The binder covered a largely helical surface of SlyA, a transcriptional regulator from Gammaproteobacteria, where exposed hydrophobic side chains lay among acidic and basic ones. All structures and effects described here were predicted, and none rested on binding measurements.

The SlyA sequence was: MTIETNLEKMERLTSKVWRSYNKEDPLGHLSFNEYDYLKAIQSSAEPIRLTDLAKELEVSKPSATNMVKRLERKGLVKRLSCTEDARSKRVTLTEKSRLPLASEAEIYSVVADKLRIHLNEQEFALLDTLLTKALR

The starting antibody Fv was: VH: EVQLVQSGAEVKKPGASVKVSCKASGYATNLFRIHWVRQAPGQGLEWIGGITLYVGAAIYRRKFQGRVTMTADTSTSTVYMELSSLRSEDTAVYYCARIGLYALLYWGQGTLVTVSS VL: DVQVTQSPSSLSASVGDRVTITCRSSQSLLTSNNINLLSWYLHKPGKAPQLLIYEGAYRASGVPDRFSGSGSGTDFTLTISSLQPEDFATYYCMQSYSPRLTFGQGTKVEIK

Predicted complex (target, then binder):
């Protein structure tokens, strides 16, 4: 057994669940890079500073600014003035992106339930703990 | 648009069983978890359990373990909740609901189950 | 299991009043992706419950902007900024952090 093989199996499982969803994804037209920005913004507890977003995504601030402008033109994010520093902007999701991203939880809940049928409660809790530790 | 339509009201005697159905329509009807929630007269909302149709597996509130069974028929996109050994305290309106937005977004109309002698 | 407790159990208010209801969880409902798995519902006799707020903060579609949610982790608040006649109902918080869902005991908002 290897972790690499298990990761491939997880991806295949997730893909199977997505195919069974059988509905047009409102975000399905986005590039992987565009989608990655939305997920990074979603993961912040507060509207994220452009500098922090660029740092998180390991891109330059001009690149992050350009992408945020593109996403804003698509109605998927909006920029807010920073109350602590008027020179910096913060970014948050709009309802147009927030709703589809929240609906993805339904997909991952099904994937989680598929894993749960093969594990007892203690094993599943340990798996979750180890993944949380390993992924940050 | 997702709709959940439940079976009609039931009157049962103590000790009997009741089986309430919930038919889903709309998108992805055979995929997502359906939950059951009840409200007895003068009481709050009480979660009973949920079944994930894609997997066919259910999770029950511990209070109902051994008395409740949830099943699904994917050919008709219908979920069933069966509650056995009925008591007067089981008199309630029973709702099915489907998860969405990390919450219970779509709700059935409710099914009144009355348990009386 | 994850428990959620609402306060108050009931309140009396007049049309136009600001109403605040709190929900406290026995454990943090914040995921590793900074998503709060707490939702608020409105329930009137004879009708199905209605989702008002998801992820602790966001209004569901069609919910008037007088409803707002706030808080994170263990402490959450539902606010109705100017109570309307149709808002007299019972309100519930619910955690979905666990696959075993838990509702608060409810807060009945009655006309004064």
């Amino acid at each position: 057994m290897t972790i690499e093989t298990n990761l491939e199996k997880m991806e295949r499982l997730t893909s199977k669940v997505w195919r069974s969803y059988n509905k047009e994804d409102p975000l399905g037209h986005l590039s992987f890079n565009e989608y990655d920005y939305l997920k990074a913004i979603q993961s912040s507890a507060e509207p994220i500073r452009l500098t922090d977003l660029a740092k998180e995504l390991e891109v330059s601030k001009p690149s992050a600014t350009n992408m945020v402008k593109r996403l804003e033109r698509k109605g998927l994010v909006k920029r807010l003035s920073c109350t602590e520093d008027a020179r910096s902007k913060r970014v948050t999701l709009t309802e147009k992106s927030r709703l589809p991203l929240a609906s993805e939880a339904e997909i991952y809940s099904v994937v989680a339930d598929k894993l749960r049928i093969h594990l007892n409660e203690q094993e599943f809790a340990l798996l979750d703990t180890l993944l949380t530790k390993a992924l940050r | 648009e997702v709709q959940l339509v439940q079976s009609g009201a039931e009157v049962k005697k103590p000790g009997a069983s009741v089986k309430v159905s919930c038919k889903a329509s709309g998108y992805a009807t055979n995929l997502f978890r359906i939950h059951w929630v009840r409200q007895a007269p003068g009481q709050g909302l009480e979660w009973i359990g949920g079944i994930t149709l894609y997997v066919g597996a259910a999770i029950y509130r511990r209070k109902f373990q051994g008395r409740v069974t949830m099943t699904a028929d994917t050919s008709t996109s219908t979920v069933y909740m069966e509650l056995s050994s009925l008591r007067s305290e089981d008199t309630a309106v029973y709702y099915c609901a489907r998860i969405g937005l990390y919450a219970l977004l779509y709700w059935g109309q409710g099914t009144l189950v009355t348990v009386s002698s | 299991d994850v428990q959620v407790t609402q306060s108050p159990s009931s309140l009396s208010a007049s049309v136009g009043d600001r109403v605040t209801i709190t929900c406290r969880s026995s454990q943090s409902l914040l995921t590793s992706n900074n998503i709060n798995l707490l939702s608020w519902y409105l329930h009137k006799p004879g009708k199905a419950p209605q989702l008002l707020i998801y992820e602790g903060a966001y209004r569901a579609s069609g919910v008037p902007d007088r409803f707002s949610g706030s808080g994170s982790g263990t402490d959450f608040t539902l606010t109705i900024s100017s109570l309307q006649p149709e808002d007299f109902a019972t309100y519930y918080c619910m955690q979905s952090y666990s696959p075993r869902l838990t509702f608060g005991q409810g807060t009945k908002v009655e006309i004064k």

Binder residues carry the prefix HC or LC for the heavy or light chain and were numbered sequentially along each chain; unprefixed residues belong to SlyA. Each variant was built on and compared with the reference, the best design up to that point.

## Variant 1: LC N34G

In CDR-L1, LC Asn34 hydrogen-bonded to the Ser43 backbone and lay against Ala45. Removing its side chain through LC N34G was disfavored by the calculation. Glycine only grazed Ser43, suggesting that the amide had helped secure this edge of the interface, although added loop flexibility may also have mattered.

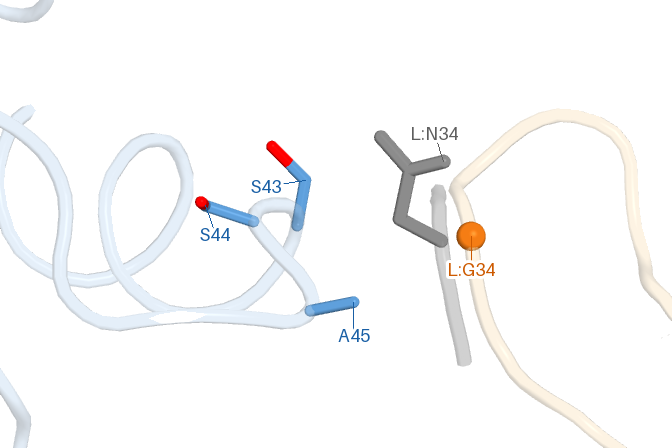
LC N34G is shown near Ser43 and Ala45, with the old side chain in gray, the new residue in orange and SlyA in blue. Throughout, dashed lines are the polar contacts of just the one model drawn; the text follows the consensus of the predictions, so the two can differ.

## Variant 2: LC Y54R

LC Y54R replaced a framework tyrosine that rested against Arg98. The calculation strongly disfavored it. The new arginine formed a salt bridge with Glu95 but brought its positive charge close to Arg98. The bridge apparently could not offset this repulsion and the loss of the ring, a good packing partner for arginine's flat guanidinium group.

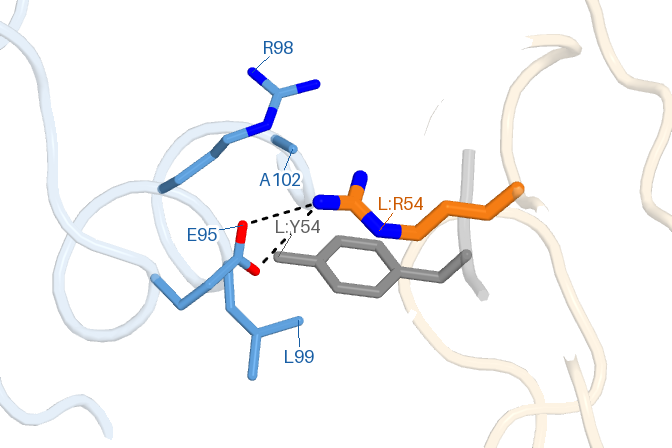
LC Y54R is shown with Glu95, Arg98 and Leu99.

## Variant 3: LC S96T

LC Ser96 in CDR-L3, which had no stable contact with SlyA, gained a methyl group through LC S96T. The mutation was favored and entered the reference. Threonine made no stable contact either, although HC Phe32 now reached Ser103. An indirect effect on loop packing was possible, but the contacts did not establish a cause.

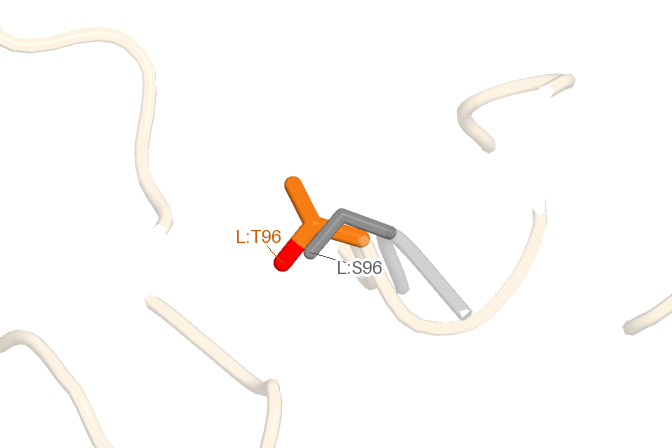
LC S96T is shown with no SlyA residue near enough to draw.

## Variant 4: HC Y102N, HC L104F and LC P99V

HC Y102N and HC L104F in CDR-H3 were combined with LC P99V. HC Tyr102 had covered Ala102 and Ala105, HC Leu104 had no persistent partner, and LC Pro99 brushed Arg116. The calculation favored the set, and all three were carried forward.

The new residues touched SlyA lightly at most. Elsewhere, Glu95 gained packing from HC Leu101 and a hydrogen bond from the LC Ser61 backbone, while a salt bridge between LC Glu55 and Arg98 disappeared. The benefit may have come from this resettling, and could not be assigned to one mutation.

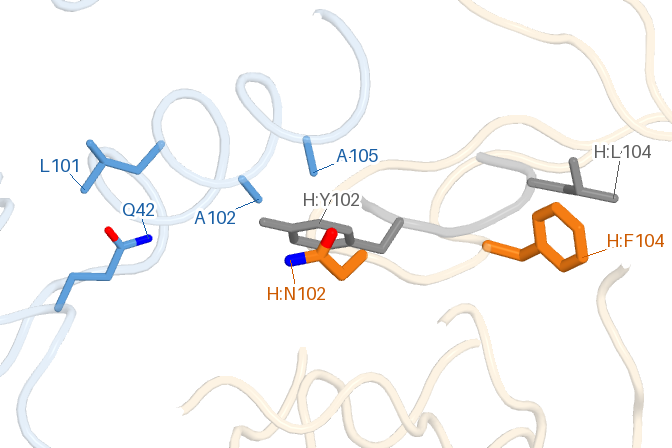
HC Y102N and HC L104F are shown near Gln42, Ala102 and Ala105.

## Variant 5: HC Y27R, HC Y106R and LC Y58W

Three tyrosines were replaced by HC Y27R, HC Y106R and LC Y58W. HC Tyr27 had hydrogen-bonded to Tyr21 and contacted Glu24 and Pro26, HC Tyr106 had skimmed Leu99, and LC Tyr58 had hydrogen-bonded to Arg98. This combination was heavily disfavored.

HC Arg27 retained only Glu24, HC Arg106 found no steady partner, and LC Trp58 lay against Glu95 and Arg98 without the hydrogen bond. HC Phe32 also lost Tyr21, Ser103 and Glu106. These losses probably outweighed a new salt bridge from HC Arg98 to Glu106, though the mutations' separate effects were unresolved.

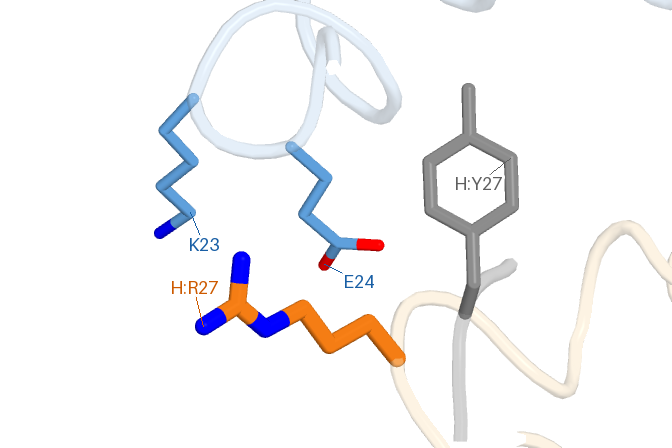
HC Y27R is shown near Lys23 and Glu24, with the old binder superimposed on the new pose.

## Variant 6: LC Y54Q

With LC Y54Q, the tyrosine against Arg98 became a neutral amide. The calculation disfavored this by a wide margin. Glutamine made no lasting contact, and HC Leu101 and LC Ser61 both lost Glu95. Since charged and neutral replacements both fared badly, the missing ring was the likeliest common cause.

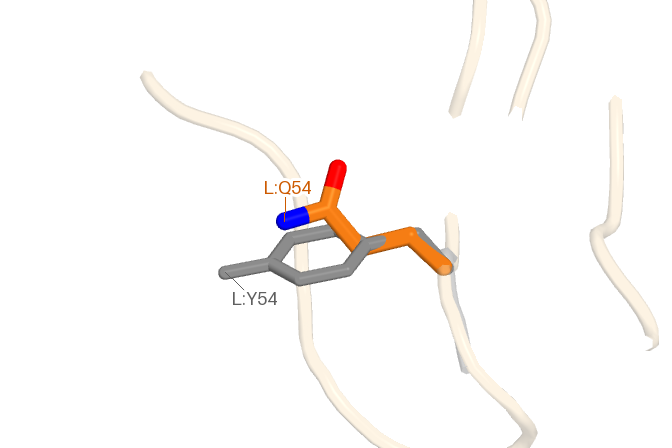
LC Y54Q is shown with the old binder superimposed on the new pose and no SlyA residue in drawing range.

## Variant 7: HC A28N, LC V99E and LC R100K

HC A28N, LC V99E and LC R100K altered, respectively, an alanine whose backbone hydrogen-bonded to Glu24, a valine at the fringe of Arg116, and an arginine paired with Glu121. The variant was neither favored nor disfavored, and the reference was kept. HC Asn28 lay against Tyr21 without the Glu24 bond, LC Glu99 formed a salt bridge with Arg116, and LC Lys100 preserved the one with Glu121. Gains and losses may have cancelled, or the added bridge may have been worth little in competition with water.

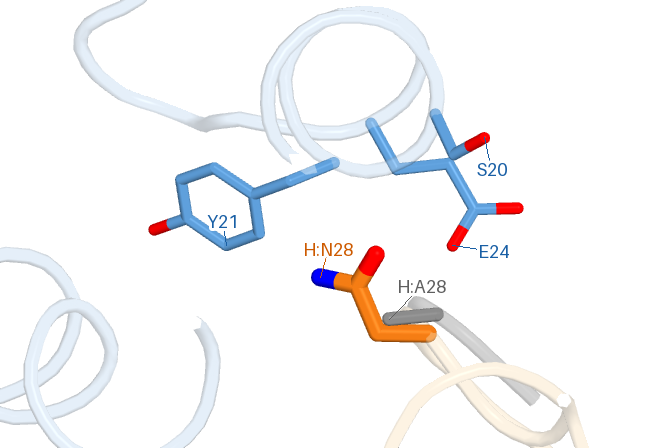
HC A28N is shown with Ser20, Tyr21 and Glu24.

## Variant 8: HC F32V

HC F32V shortened a CDR-H1 side chain seated among Tyr21, Ser103, Glu106 and Ile107. It was disfavored relative to the reference. Valine kept only a marginal contact with Glu106; although hydrophobic, it was presumably too small to span the patch that the ring had covered.

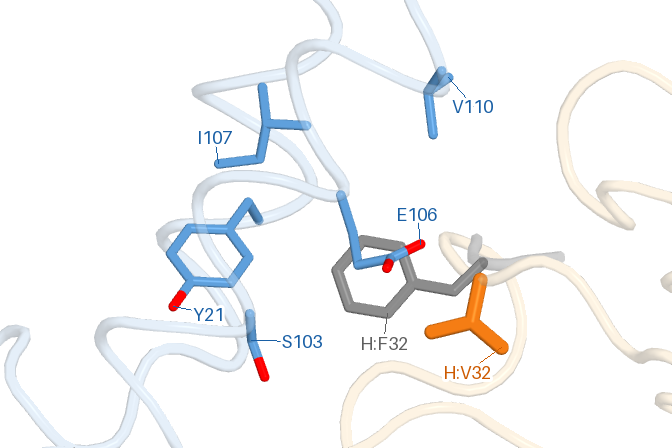
HC F32V is shown with Tyr21, Ser103, Glu106 and Ile107.

## Variant 9: HC L31M

The neighboring HC Leu31, which leaned on Tyr21, was changed by HC L31M. The calculation showed no clear preference, so leucine stayed. Methionine kept Tyr21 and added Ser20, to which HC Tyr54 also gained a hydrogen bond. Either hydrophobic side chain seemed adequate, and the extra contacts brought no evident advantage.

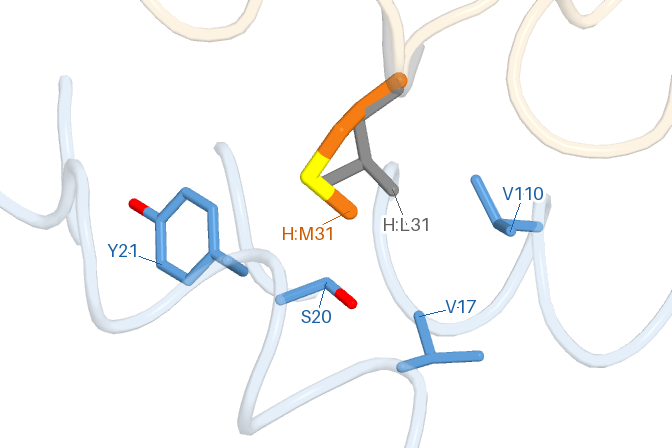
HC L31M is shown with Val17, Ser20, Tyr21 and Val110.

## Variant 10: HC Y54T

HC Y54T removed a CDR-H2 ring that contacted Val17, Val110 and Lys114. The variant came out about level with the reference and was not retained. Threonine had no steady partner, but HC Leu31 gained contact with Val110 and HC Ala57 with Asp113, perhaps compensating for the ring.

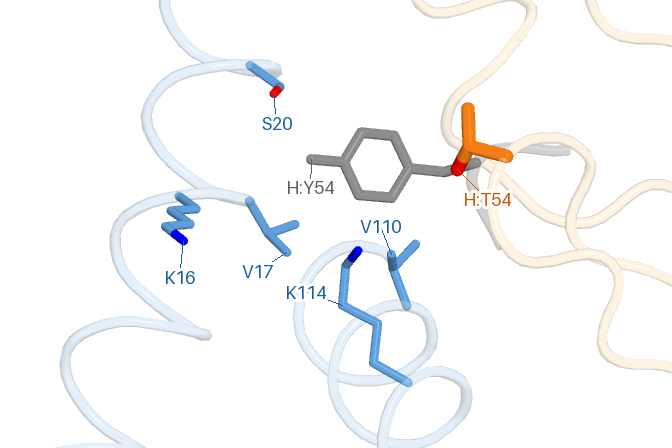
HC Y54T is shown with Val17, Val110 and Lys114.

## Variant 11: LC A60R

In CDR-L2, LC A60R lengthened a residue that only just reached Glu95. This mutation was favored by the calculation and joined the reference. Arginine lay along Glu95 and formed a salt bridge with it. With no other contact changes apparent, the likely explanation was a complementary charge on a side chain long enough to meet the carboxylate.

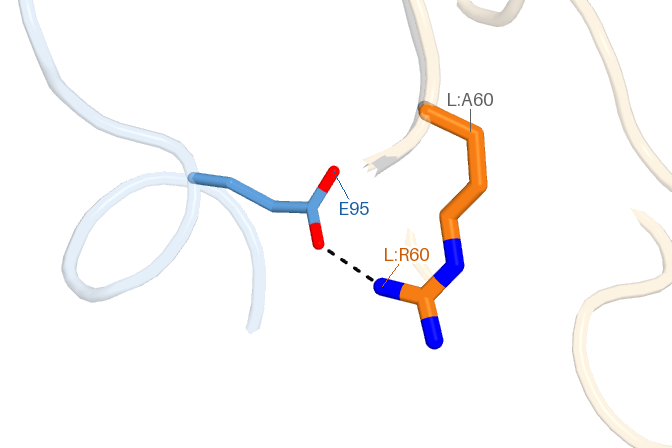
LC A60R is shown beside Glu95.

## Variant 12: HC R33L

HC Arg33 formed a salt bridge with Asp113 while lying near the like-charged Arg116. HC R33L, which removed its charge, was strongly disfavored. Leucine settled against Glu106 and the pose shifted, separating HC Tyr27 from Tyr21 and HC Phe32 from Tyr21 and Ser103. The bridge thus appeared to hold CDR-H1 in register, a role worth more than any relief of repulsion.

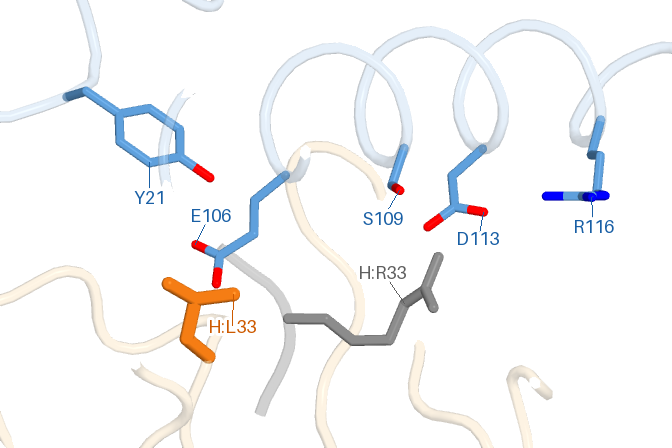
HC R33L is shown with Tyr21, Glu106, Asp113 and Arg116.

## Variant 13: HC V55G, HC I59D and LC Y58Q

HC V55G, HC I59D and LC Y58Q were made together. HC Val55 had nestled against Asp113, Lys114 and Ile117, HC Ile59 against Arg116, and LC Tyr58 against Arg98. The calculation disfavored the result. Both HC positions lost their contacts, while LC Gln58 still touched Arg98 but lacked the tyrosine's hydrogen bond. Reduced nonpolar packing was a plausible cause, though no mutation was tested alone.

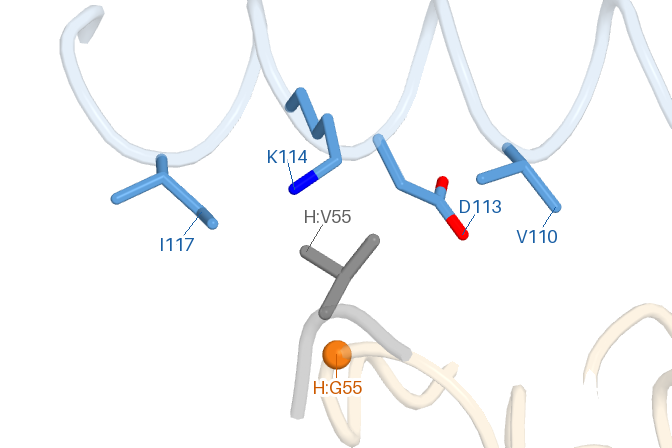
HC V55G is shown with Asp113, Lys114 and Ile117.

## Variant 14: HC Y54G, LC S61R and LC V99T

This variant combined HC Y54G, LC S61R and LC V99T. Beforehand, HC Tyr54 contacted Val17 and Val110, the LC Ser61 backbone bonded to Glu95, and LC Val99 grazed Arg116. The outcome was essentially unchanged, and the reference stood.

LC Arg61 kept the backbone bond, which needs no particular side chain, and LC Thr99 remained peripheral. HC Gly54 made no stable contact, and HC Tyr27 lost its packing with Tyr21. As with threonine, the result suggested that the HC Tyr54 ring was dispensable.

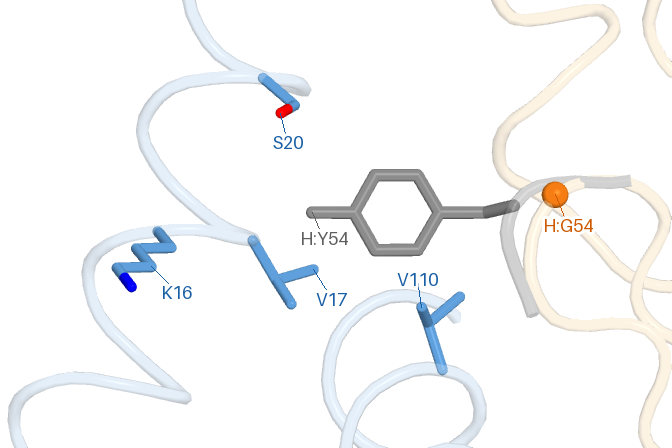
HC Y54G is shown with Val17, Ser20 and Val110.

## Variant 15: LC V99T

On its own, LC V99T exchanged the valine bordering Arg116 for a polar residue of similar shape. The calculation was indifferent, and valine was kept. Threonine touched Arg116 just as lightly, consistent with a position that contributed little directly.

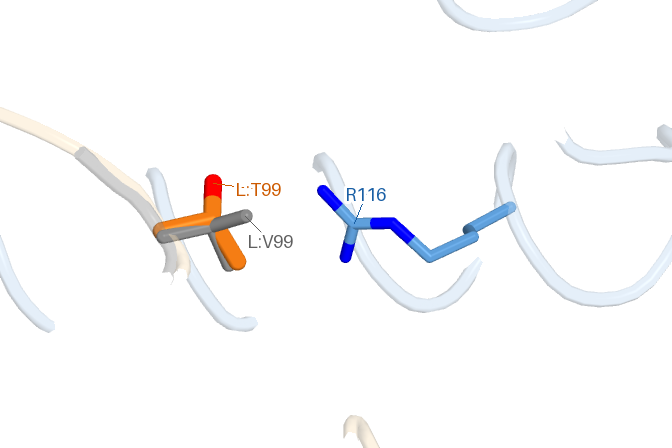
LC V99T is shown beside Arg116.

## Variant 16: LC N33Y

LC N33Y enlarged a CDR-L1 residue in slight contact with Ser43. Neither version was clearly favored, leaving the reference unchanged. Tyrosine merely skirted Gln42 and Ser43, apparently finding no surface on which to bury its ring.

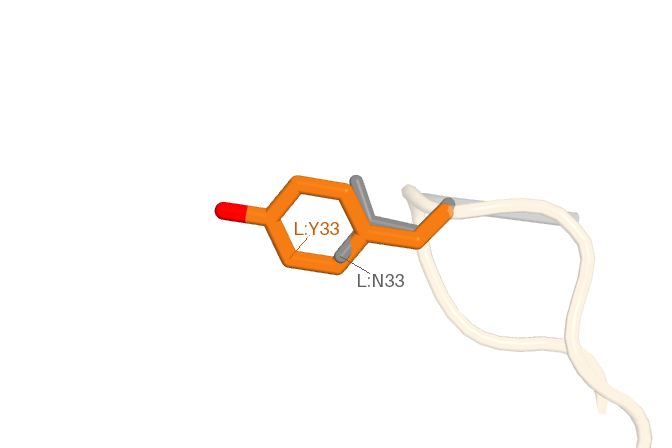
LC N33Y is shown without SlyA residues, none being close enough to draw.

## Variant 17: HC R33D

HC R33D reversed the charge of the arginine that paired with Asp113 near Arg116. It was sharply disfavored, and the binder could not be placed reliably, so no new contacts could be assigned. Repulsion from Asp113 may have contributed, but the lost salt bridge offered an explanation shared with the leucine variant.

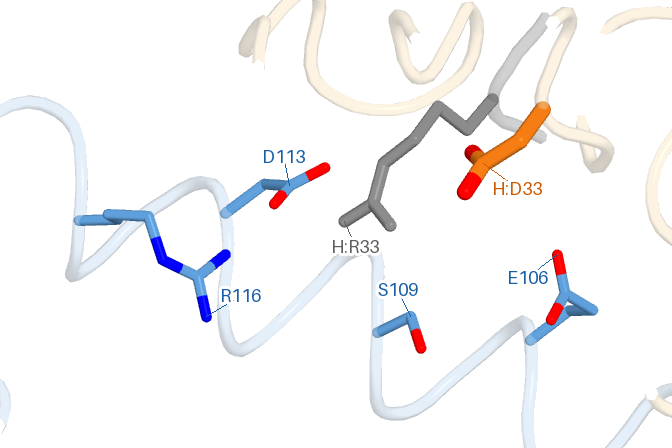
HC R33D is shown near Asp113 and Arg116, with the variant superimposed on the earlier design's pose.

## The final design and the preferences of SlyA

The best design was variant 11, carrying HC Y102N, HC L104F, LC A60R, LC S96T and LC P99V. It was strongly favored over the start, and its interface was predicted with confidence.

Its sequence was: VH: EVQLVQSGAEVKKPGASVKVSCKASGYATNLFRIHWVRQAPGQGLEWIGGITLYVGAAIYRRKFQGRVTMTADTSTSTVYMELSSLRSEDTAVYYCARIGLNAFLYWGQGTLVTVSS VL: DVQVTQSPSSLSASVGDRVTITCRSSQSLLTSNNINLLSWYLHKPGKAPQLLIYEGAYRRSGVPDRFSGSGSGTDFTLTISSLQPEDFATYYCMQTYSVRLTFGQGTKVEIK

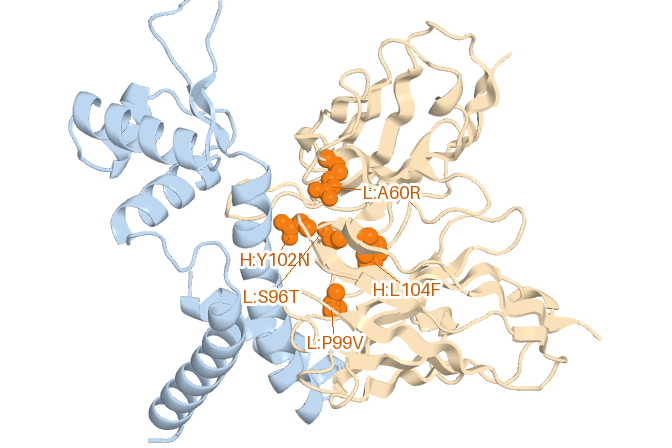
The final complex is shown with SlyA in pale blue, the binder in pale orange and side chains differing from the start as orange spheres.

The predictions favored arginine at HC 33 opposite Asp113, a large hydrophobic ring at HC 32 against Tyr21 and Ile107, and tyrosine at LC 54 against Arg98. Around these, they preferred arginine at LC 60 to pair with Glu95, and asparagine over glycine at LC 34. Grouped mutations gave less direct support for hydrogen-bonding tyrosines at HC 27 and LC 58 and for nonpolar side chains at HC 55 and HC 59. LC Thr96, and the set of HC Asn102, HC Phe104 and LC Val99, were favored despite little direct contact.

HC 31, HC 54, LC 33 and LC 99 accepted further substitutions without clear gain or loss. The calculations argued against removing or reversing the charge facing Asp113, shrinking HC Phe32, or trading the LC Tyr54 ring for a flexible polar side chain, even one that offered a new salt bridge.